Target, a GntR family transcriptional regulator: MSTQISVDLEAATAPYEQIRSQIASLINLGELVAGSKLPTVRALATDLGVAAGTVARAYKELEAEGLISSRRRAGTIVNELSEPVDAHEDLVAAVDHLWELAAAQHVDAATLKALVARRER

Starting binder, a nanobody (VHH): EVQLVESGGGVVQPGRSLRLSCAASGFTISDYLMSWVRQAPGKGLEWIGDIEHFGDTSYNPSLKSLVTISRDDSTNTLYLQMNSLRAEDTAIYYCAKLDDELSPEWDLWGKGTLVTVSS

The two are predicted to dock like this:
């Protein structure tokens, strides 16, 4: 878990939103499957170097979105997706191809990310 | 009357081991996430680890090799085993109960037991 997400304390995006969005992405892209157990709030907070309240807020928002459930005797569990995982396979493939093109054209990661951001609709 | 009472603290020499106990009354500890937390003199609270309903434990990575949390459901008692104690392990040790797993704060604390690691 902690190796799959990171927090940039200098970024404009609040730490709780960085955590929420990265976990949501892992779930929606099928990298965290239904039934997977998330770390406790304190374990993840310690691993990421953030306050427990930051992780707690992220988890509460994920629960409100229906992506996870907190169960008294089972911990915090990833829910079944309401959308098929394959609905995103084409998107993931397109992103992979984008990185291949960037490598072939000697475009560094920062430049590629800036290009993507600039074309946000 | 819901309470947590820690015991087993005292003065110990560096390199020795110590087991702390936390007796719970008024609730069943296996129904909740239970934690050990410590506070060294002049420092903030440091989370040591948790134990969940099925006995799964999670630990602060900086302490993981030095501590073990266990629970005896028949006596409703939580334990913290600490090994190879160092002077920096001098602290007040608390057990705590978390009512809501997503809460940022523990809802019940023990009074704490002082551990002094000194030659």
């Amino acid at each position: 878990m902690s190796t799959q997400i990171s927090v940039d304390l200098e970024a404009a995006t609040a730490p709780y939103e960085q955590i929420r969005s990265q976990i949501a992405s892992l779930i929606n892209l099928g990298e965290l499957v239904a039934g997977s157990k998330l770390p406790t709030v304190r374990a993840l907070a310690t691993d990421l170097g953030v306050a427990a309240g930051t992780v707690a807020r992220a988890y509460k928002e994920l629960e409100a979105e229906g992506l996870i459930s907190s169960r008294r005797r089972a911990g915090t569990i990833v829910n079944e997706l309401s959308e098929p995982v394959d609905a995103h396979e084409d998107l993931v493939a397109a992103v992979d191809h984008l990185w291949e093109l960037a490598a072939a054209q000697h475009v560094d990661a920062a430049t590629l990310k800036a290009l993507v951001a600039r074309r946000e609709r | 009357e819901v309470q947590l009472v820690e015991s087993g603290g005292g003065v110990v020499q560096p390199g020795r081991s110590l087991r702390l106990s936390c007796a719970a009354s008024g609730f069943t500890i296996s129904d909740y996430l239970m934690s050990w937390v410590r506070q060294a003199p002049g420092k903030g609270l440091e989370w040591i680890g948790d134990i969940e309903h099925f006995g799964d434990t999670s630990y602060n990575p900086s302490l993981k090799s030095l501590v073990t949390i266990s629970r005896d459901d028949s006596t409703n008692t939580l334990y913290l085993q600490m090994n190879s104690l160092r002077a920096e392990d001098t602290a007040i040790y608390y057990c705590a109960k978390l009512d809501d797993e997503l809460s940022p704060e523990w809802d019940l604390w023990g009074k704490g037991t002082l551990v002094t690691v000194s030659s």

The site has two parts. One runs from target Lys37, Pro39 and Thr40 into helices carrying Arg42, several small residues, Tyr59, Lys60 and Glu63. The other is a strand-and-loop segment from Ser70 to Thr76, with Arg72 and Arg73 in the loop.

All structures and binding outcomes here are computed predictions, not measurements. Numbering is sequential along each chain and follows no antibody scheme. Each mutant is built on the working design, meaning the best one so far.

## Mutant 1

After Leu102→Ile, Ser103→Thr and Glu105→Gln, the binder is predicted to hold the target more loosely than the starting design does. These are conservative CDR3 changes, but neither version docks convincingly, so there are no reliable contacts to compare.

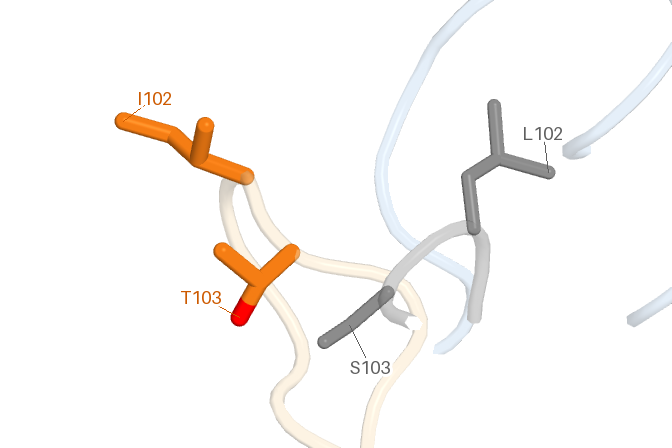
Leu102→Ile and Ser103→Thr, with the old binder overlaid on the new pose; old side chains are gray, new ones orange and target residues blue, though none is close enough here. Each close-up shows one of several predicted models, with close polar atoms joined by dashes; only those that persist from model to model count as bonds in the text.

## Mutant 2

Adding Asp31→Gln, Phe54→Arg and Ser103→Gln, one in each CDR, is expected to weaken binding. Removing an acid and adding a base may suit this positively charged site poorly, but without a dependable pose that is a guess.

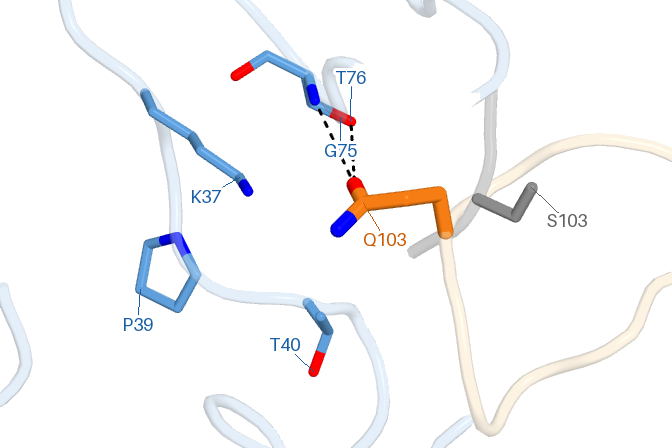
Ser103→Gln near target Lys37, Pro39 and Thr40, with the old binder overlaid on the new pose.

## Mutant 3

Leu102→Tyr is flagged for a possible loss of predicted affinity. It puts a larger, aromatic side chain in CDR3, but the binder's placement stays uncertain, leaving the loss unexplained.

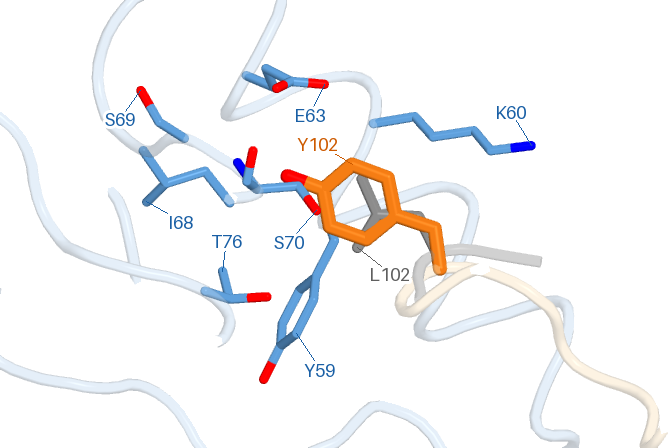
Leu102→Tyr with target Tyr59, Lys60, Glu63 and Ser70.

## Mutant 4

The His53→Asp, Leu98→Glu and Pro104→Glu variant underperforms the working design in modelled binding. It too lacks a trustworthy pose. Simply adding acids to CDR2 and CDR3 is apparently not enough, even against a basic site.

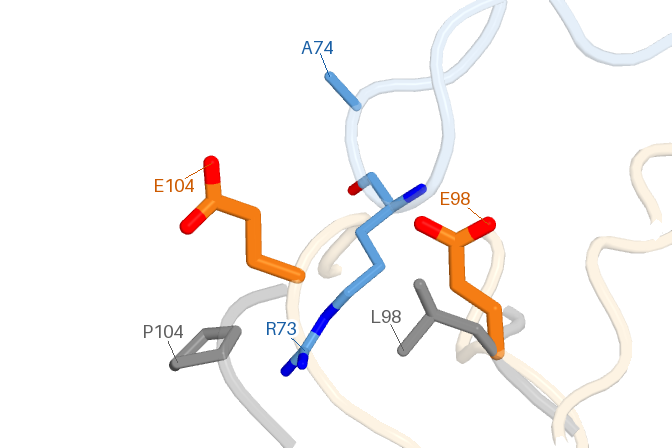
Pro104→Glu and Leu98→Glu with target Arg73 and Ala74, the old binder overlaid on the new pose.

## Mutant 5

Against the target, Leu98→Glu with Leu102→Tyr is predicted to perform worse than the working design. Pairing these CDR3 changes does not settle the docking, and the starting sequence stays in place.

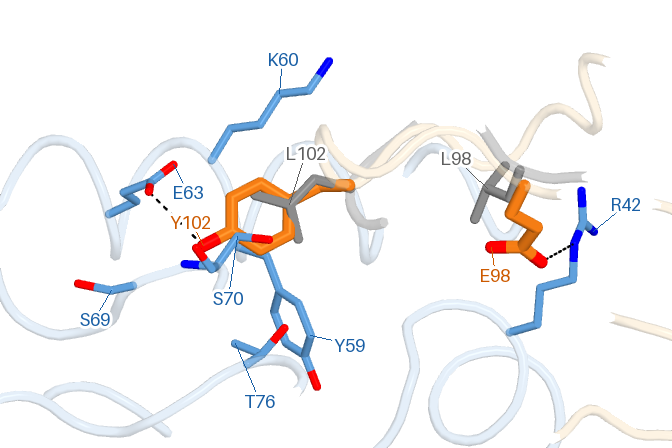
Leu102→Tyr and Leu98→Glu with target Arg42, Tyr59, Glu63 and Ser70.

## Mutant 6

After Ser58→Tyr, the binder is predicted to grip the target more tightly. There is now a credible pose, in which this CDR2 tyrosine lies against target Pro39, Thr40 and Ala43. The ring offers much more packing surface than serine and plausibly anchors the binder. Tyr58 is carried forward.

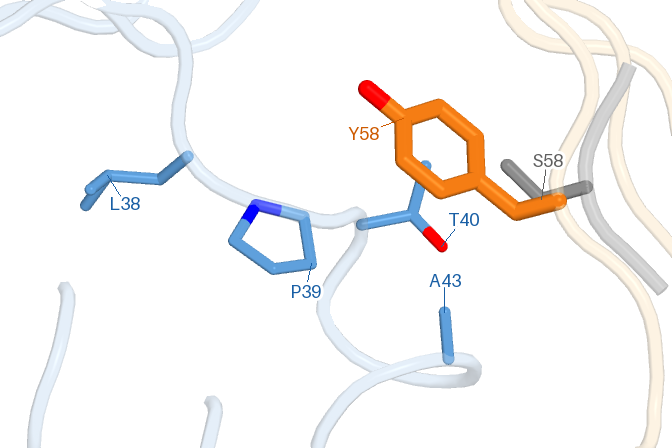
Ser58→Tyr with target Leu38, Pro39, Thr40 and Ala43.

## Mutant 7

Adding Glu52→Asp and His53→Gly in CDR2 is expected to tighten binding. The shorter acid keeps the salt bridge to target Lys37. Glycine gives up histidine's packing on target Arg73 and its hydrogen bond to that backbone, so contacts alone don't explain the gain. Perhaps the trimmed loop fits more comfortably. Both mutations are kept.

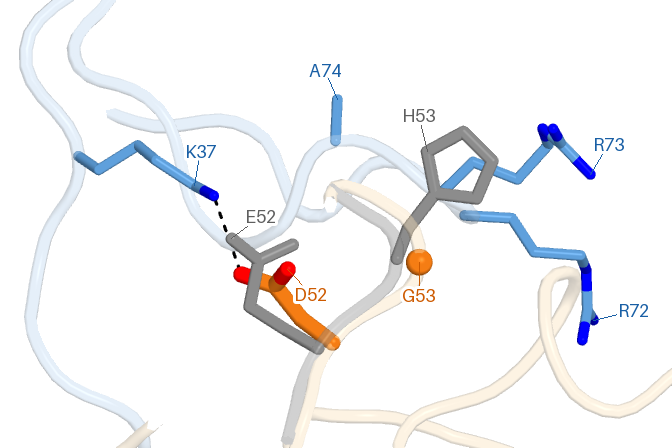
His53→Gly and Glu52→Asp with target Lys37, Arg72, Arg73 and Ala74.

## Mutant 8

Trp106→Asn is flagged for a large loss of predicted affinity. The CDR3 tryptophan rests against target Arg42, whereas asparagine makes no lasting contact. Binder Pro104 also loses its backbone hydrogen bond to Arg42. New contacts elsewhere, including a salt bridge from binder Asp99 to target Arg72, do not compensate, suggesting that the ring helps seat the loop.

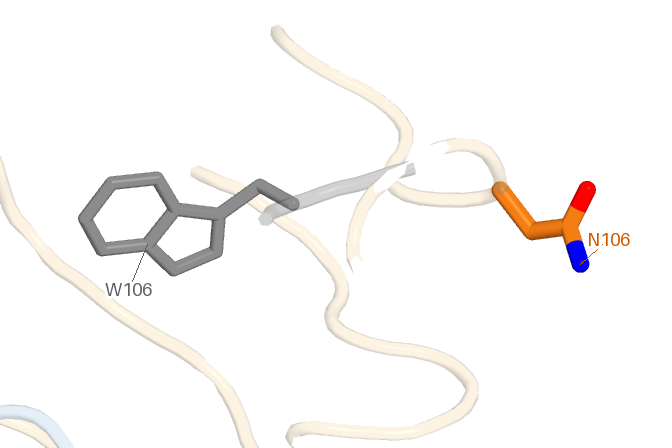
Trp106→Asn, with the old binder overlaid on the new pose and no target residue near enough to draw.

## Mutant 9

The Ser30→Asn and Leu102→Glu variant falls far short of the working design in modelled binding. Position 30 in CDR1 only grazes target Arg73 either way. Leu102 sits against target Tyr59, Lys60 and Ser70, while glutamate loses the Lys60 contact and brings its charge near target Glu63. Repulsion is the likely culprit, though the mutations are not tested separately.

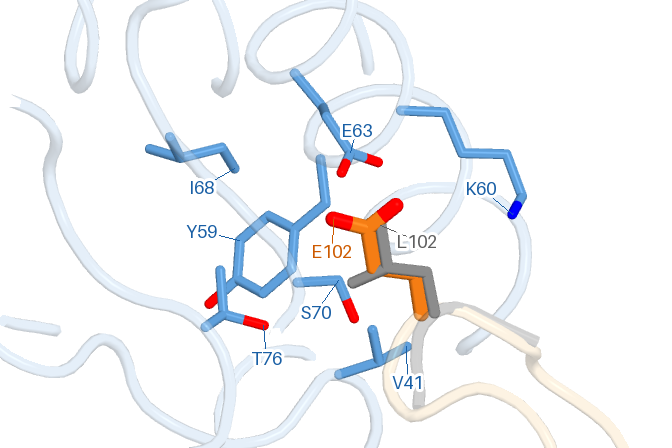
Leu102→Glu with target Tyr59, Lys60, Glu63 and Ser70.

## Mutant 10

Against the target, the Gly53→Glu, Phe54→Trp and Pro104→Trp variant is predicted to perform far worse. The working design has backbone hydrogen bonds from Phe54 to target Arg73 and from Pro104 to target Arg42, but this mutant cannot be placed reliably. Every change adds bulk, so crowding is possible.

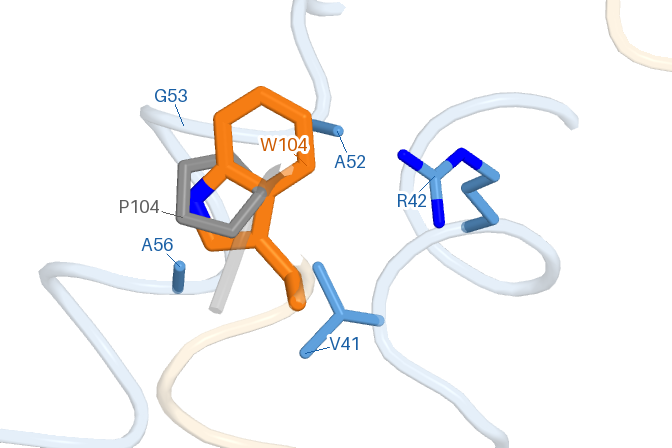
Pro104→Trp with target Arg42, Ala52, Gly53 and Ala56.

## Mutant 11

After Glu101→Pro and Pro104→Trp, the binder is predicted to hold on about as tightly as the working design. Position 101 trades contact with target Gly75 for Arg72. Trp104 keeps the backbone bond to target Arg42 and the packing on Ala52, Gly53 and Ala56. That tolerance hints that mutant 10's trouble lies in CDR2. Neither mutation is kept.

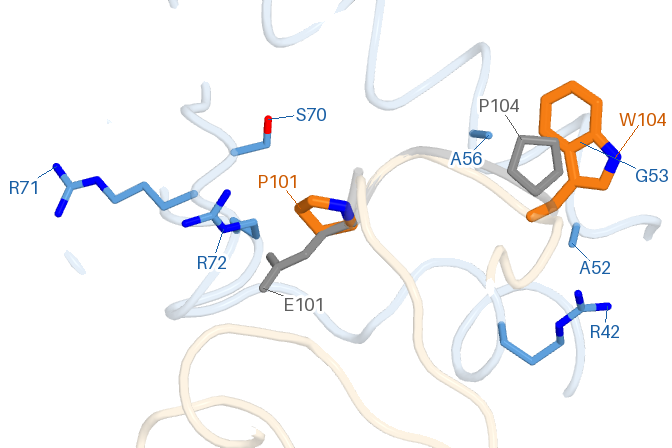
Pro104→Trp and Glu101→Pro with target Arg42, Ala52, Ala56 and Arg72.

## Mutant 12

Adding Glu101→Leu and Pro104→Thr is expected to strengthen binding. Where glutamate meets only target Gly75, leucine also lies along Ser70, Arg71 and Arg72. Arginine's long aliphatic stem can make it a good partner for a hydrophobic residue. Thr104 keeps the backbone bond to target Arg42 but loses Gly53 and Ala56, so leucine seems the likelier contributor. Both go forward.

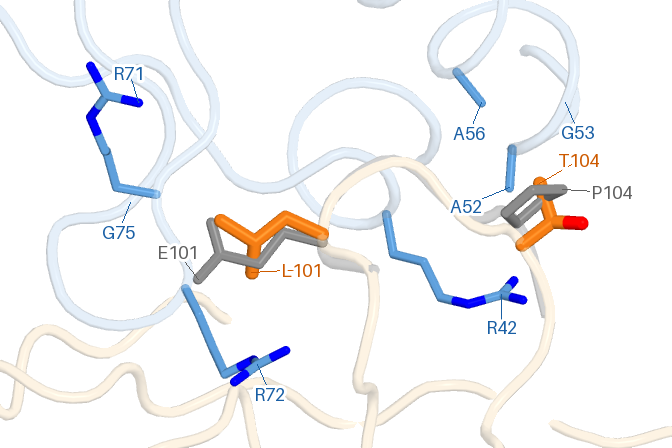
Glu101→Leu and Pro104→Thr with target Arg42, Ala52, Arg71, Arg72 and Gly75.

## Mutant 13

Phe54→Asp, Asp99→Glu and Thr104→Pro are together flagged for a possible gain in predicted affinity. Phe54 by now only skims the target, whereas Asp54 forms a salt bridge with Lys37 and a backbone-to-backbone hydrogen bond with Arg73. In CDR3, the longer Glu99 reaches target Arg72 for a salt bridge and adds a backbone hydrogen bond.

Restoring Pro104 recovers the packing on target Gly53 and Ala56, although binder Pro61 loses touch with target Thr46. Any of the three mutations could contribute, and all join the working design.

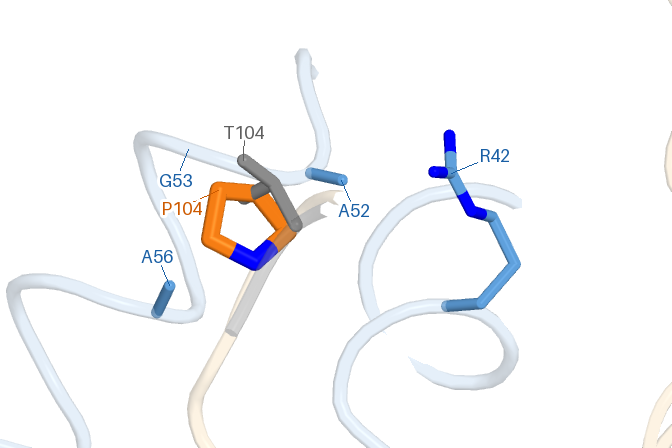
Thr104→Pro with target Arg42, Ala52, Gly53 and Ala56.

## Mutant 14

The Leu101→Glu, Leu102→His and Trp106→Phe variant trails the working design in modelled binding. His102 gains hydrogen bonds to target Glu63 and Thr76, and Phe106 still covers Arg42. However, Glu101 retreats to target Gly75 alone, binder Glu99 loses its backbone bond, and Pro104 sheds some packing. The new polar contacts apparently do not repay those losses.

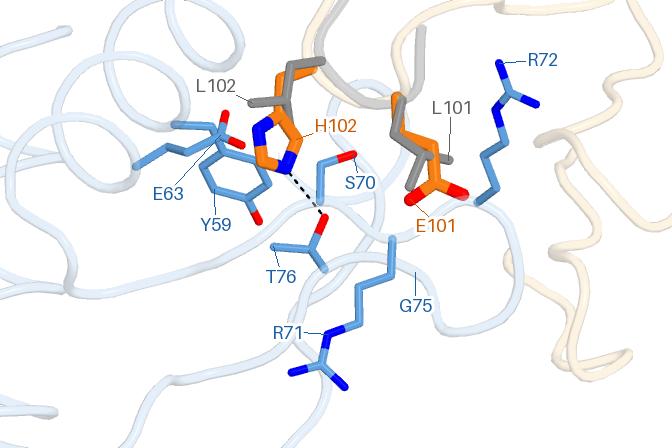
Leu102→His and Leu101→Glu with target Glu63, Arg72, Gly75 and Thr76.

## Mutant 15

Against the target, Glu99→Asp with Leu102→Tyr is predicted to perform on par with the working design. The shorter acid loses its bonds to target Arg72, while tyrosine keeps leucine's packing and hydrogen-bonds to target Glu63 and the Ser70 backbone. The effects may cancel, and neither change is kept. Tyr102 alone fares worse in mutant 3, so its value may depend on the surrounding sequence.

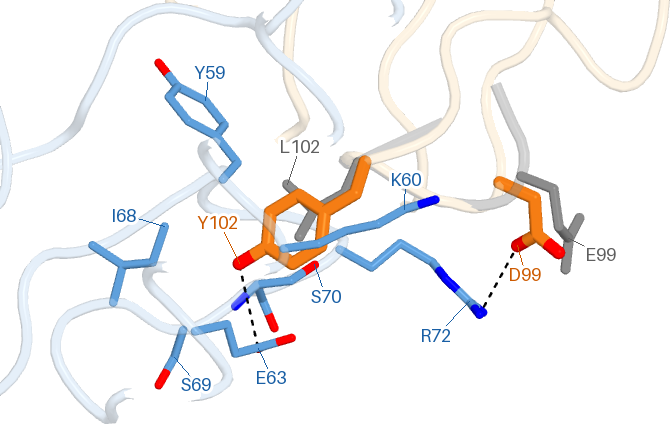
Leu102→Tyr and Glu99→Asp with target Tyr59, Glu63, Ser70 and Arg72.

## Mutant 16

After Tyr32→Val, the binder's predicted hold is about unchanged. The CDR1 tyrosine leans on target Arg72, which valine scarcely reaches. Binder Glu99 also loses its backbone bond to Arg72, and Leu101 its contact with target Arg71. These contacts seem dispensable here, but with no gain, Tyr32 stays.

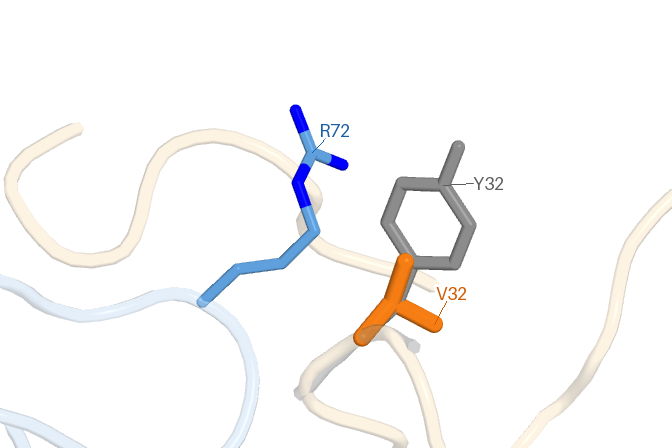
Tyr32→Val with target Arg72.

## Mutant 17

Adding Asp50→Gly and Leu101→Phe is expected to make binding much weaker. Asp50 in CDR2 packs against and hydrogen-bonds to target Thr40, and glycine does neither. Phe101 exchanges target Ser70 and Arg71 for Arg73. Binder Tyr58 also loses target Pro39, and Glu99 loses its bonds to Arg72. Both parts of the site are disturbed, and either mutation could be responsible.

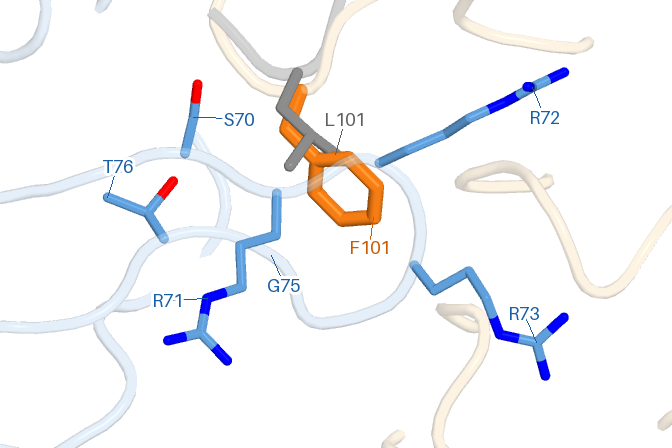
Leu101→Phe with target Ser70, Arg71, Arg72, Arg73 and Gly75.

## Mutant 18

Tyr32→Trp with Asp50→Pro is flagged for a steep drop in predicted affinity. The original residues contact target Arg72 and Thr40 respectively, while the mutant has no reliable pose. Proline removes a hydrogen-bonding side chain and may distort the backbone. Alongside mutant 17 this points to Asp50, though the bulky Trp32 could also hurt.

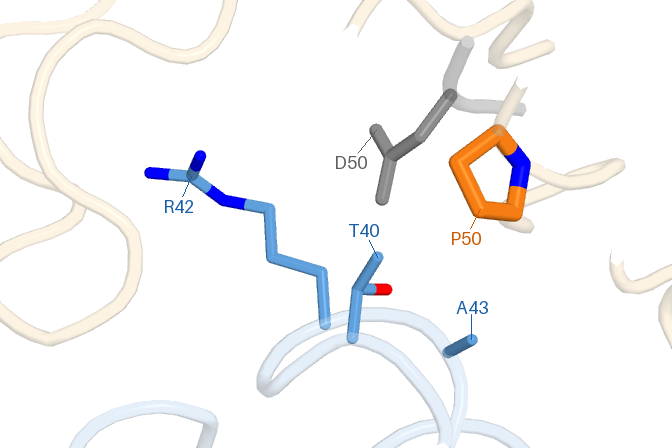
Asp50→Pro with target Thr40, Arg42 and Ala43.

## Mutant 19

The Glu99→Asp, Leu102→His and Trp106→Phe variant matches the working design in modelled binding and is not adopted. His102 again bonds to target Glu63 and Thr76, Phe106 stays on Arg42, and binder Asp100 gains a salt bridge to target Lys60. In exchange, position 99 lets go of target Arg72.

Mutant 14 shares His102 and Phe106, which suggests Glu101 is the liability there. Packing cannot be the whole reason, because Leu101 loses much of its own here.

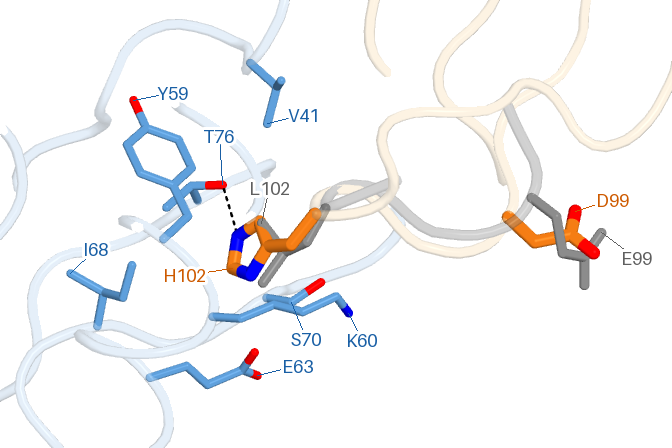
Leu102→His and Glu99→Asp with target Tyr59, Lys60, Glu63 and Thr76.

## What this target wants

The best design is mutant 13, predicted to bind far better than the start: EVQLVESGGGVVQPGRSLRLSCAASGFTISDYLMSWVRQAPGKGLEWIGDIDGDGDTYYNPSLKSLVTISRDDSTNTLYLQMNSLRAEDTAIYYCAKLEDLLSPEWDLWGKGTLVTVSS

It carries Glu52→Asp, His53→Gly, Phe54→Asp, Ser58→Tyr, Asp99→Glu and Glu101→Leu.

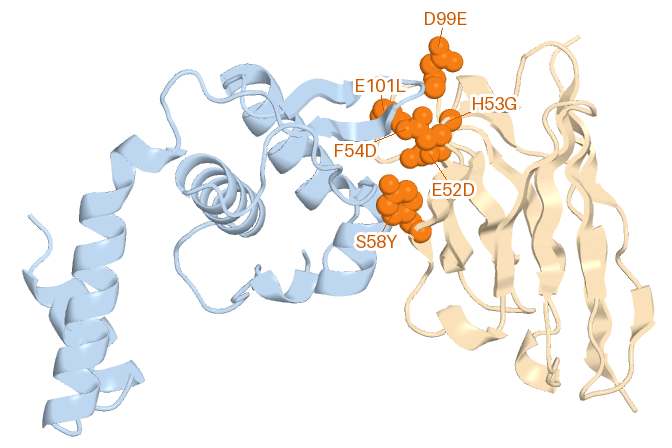
The final complex, with the target pale blue, the binder pale orange and side chains that differ from the start as orange spheres.

The predictions favor close packing around target Pro39 to Thr46. Binder Tyr58 is the one gain traced to a single mutation, and it sits there with Leu33, framework Trp47 and the Asp50 hydrogen bond to Thr40. Position 106 appears to need an aromatic ring against target Arg42: tryptophan, or possibly phenylalanine.

They also favor acids placed within reach of the target's bases. Binder Asp52, Asp54 and Asp56 surround Lys37, Asp31 pairs with Arg73, and Glu99 pairs with Arg72. Binder Gly53 and Asp54 add backbone bonds to Arg73.

In CDR3, leucine at 101 suits the target's Ser70 to Gly75 stretch. Position 102 takes leucine against target Tyr59, or in some combinations a hydrogen-bond donor for Glu63. Pro104 covers small helical residues, though that position and 32 tolerate some change.

The predictions argue against an acid at 102 beside target Glu63, a small polar residue at 106, replacing Asp50, and enlarging 53 and 54 together. Only the warning about 106 rests on an isolated mutation.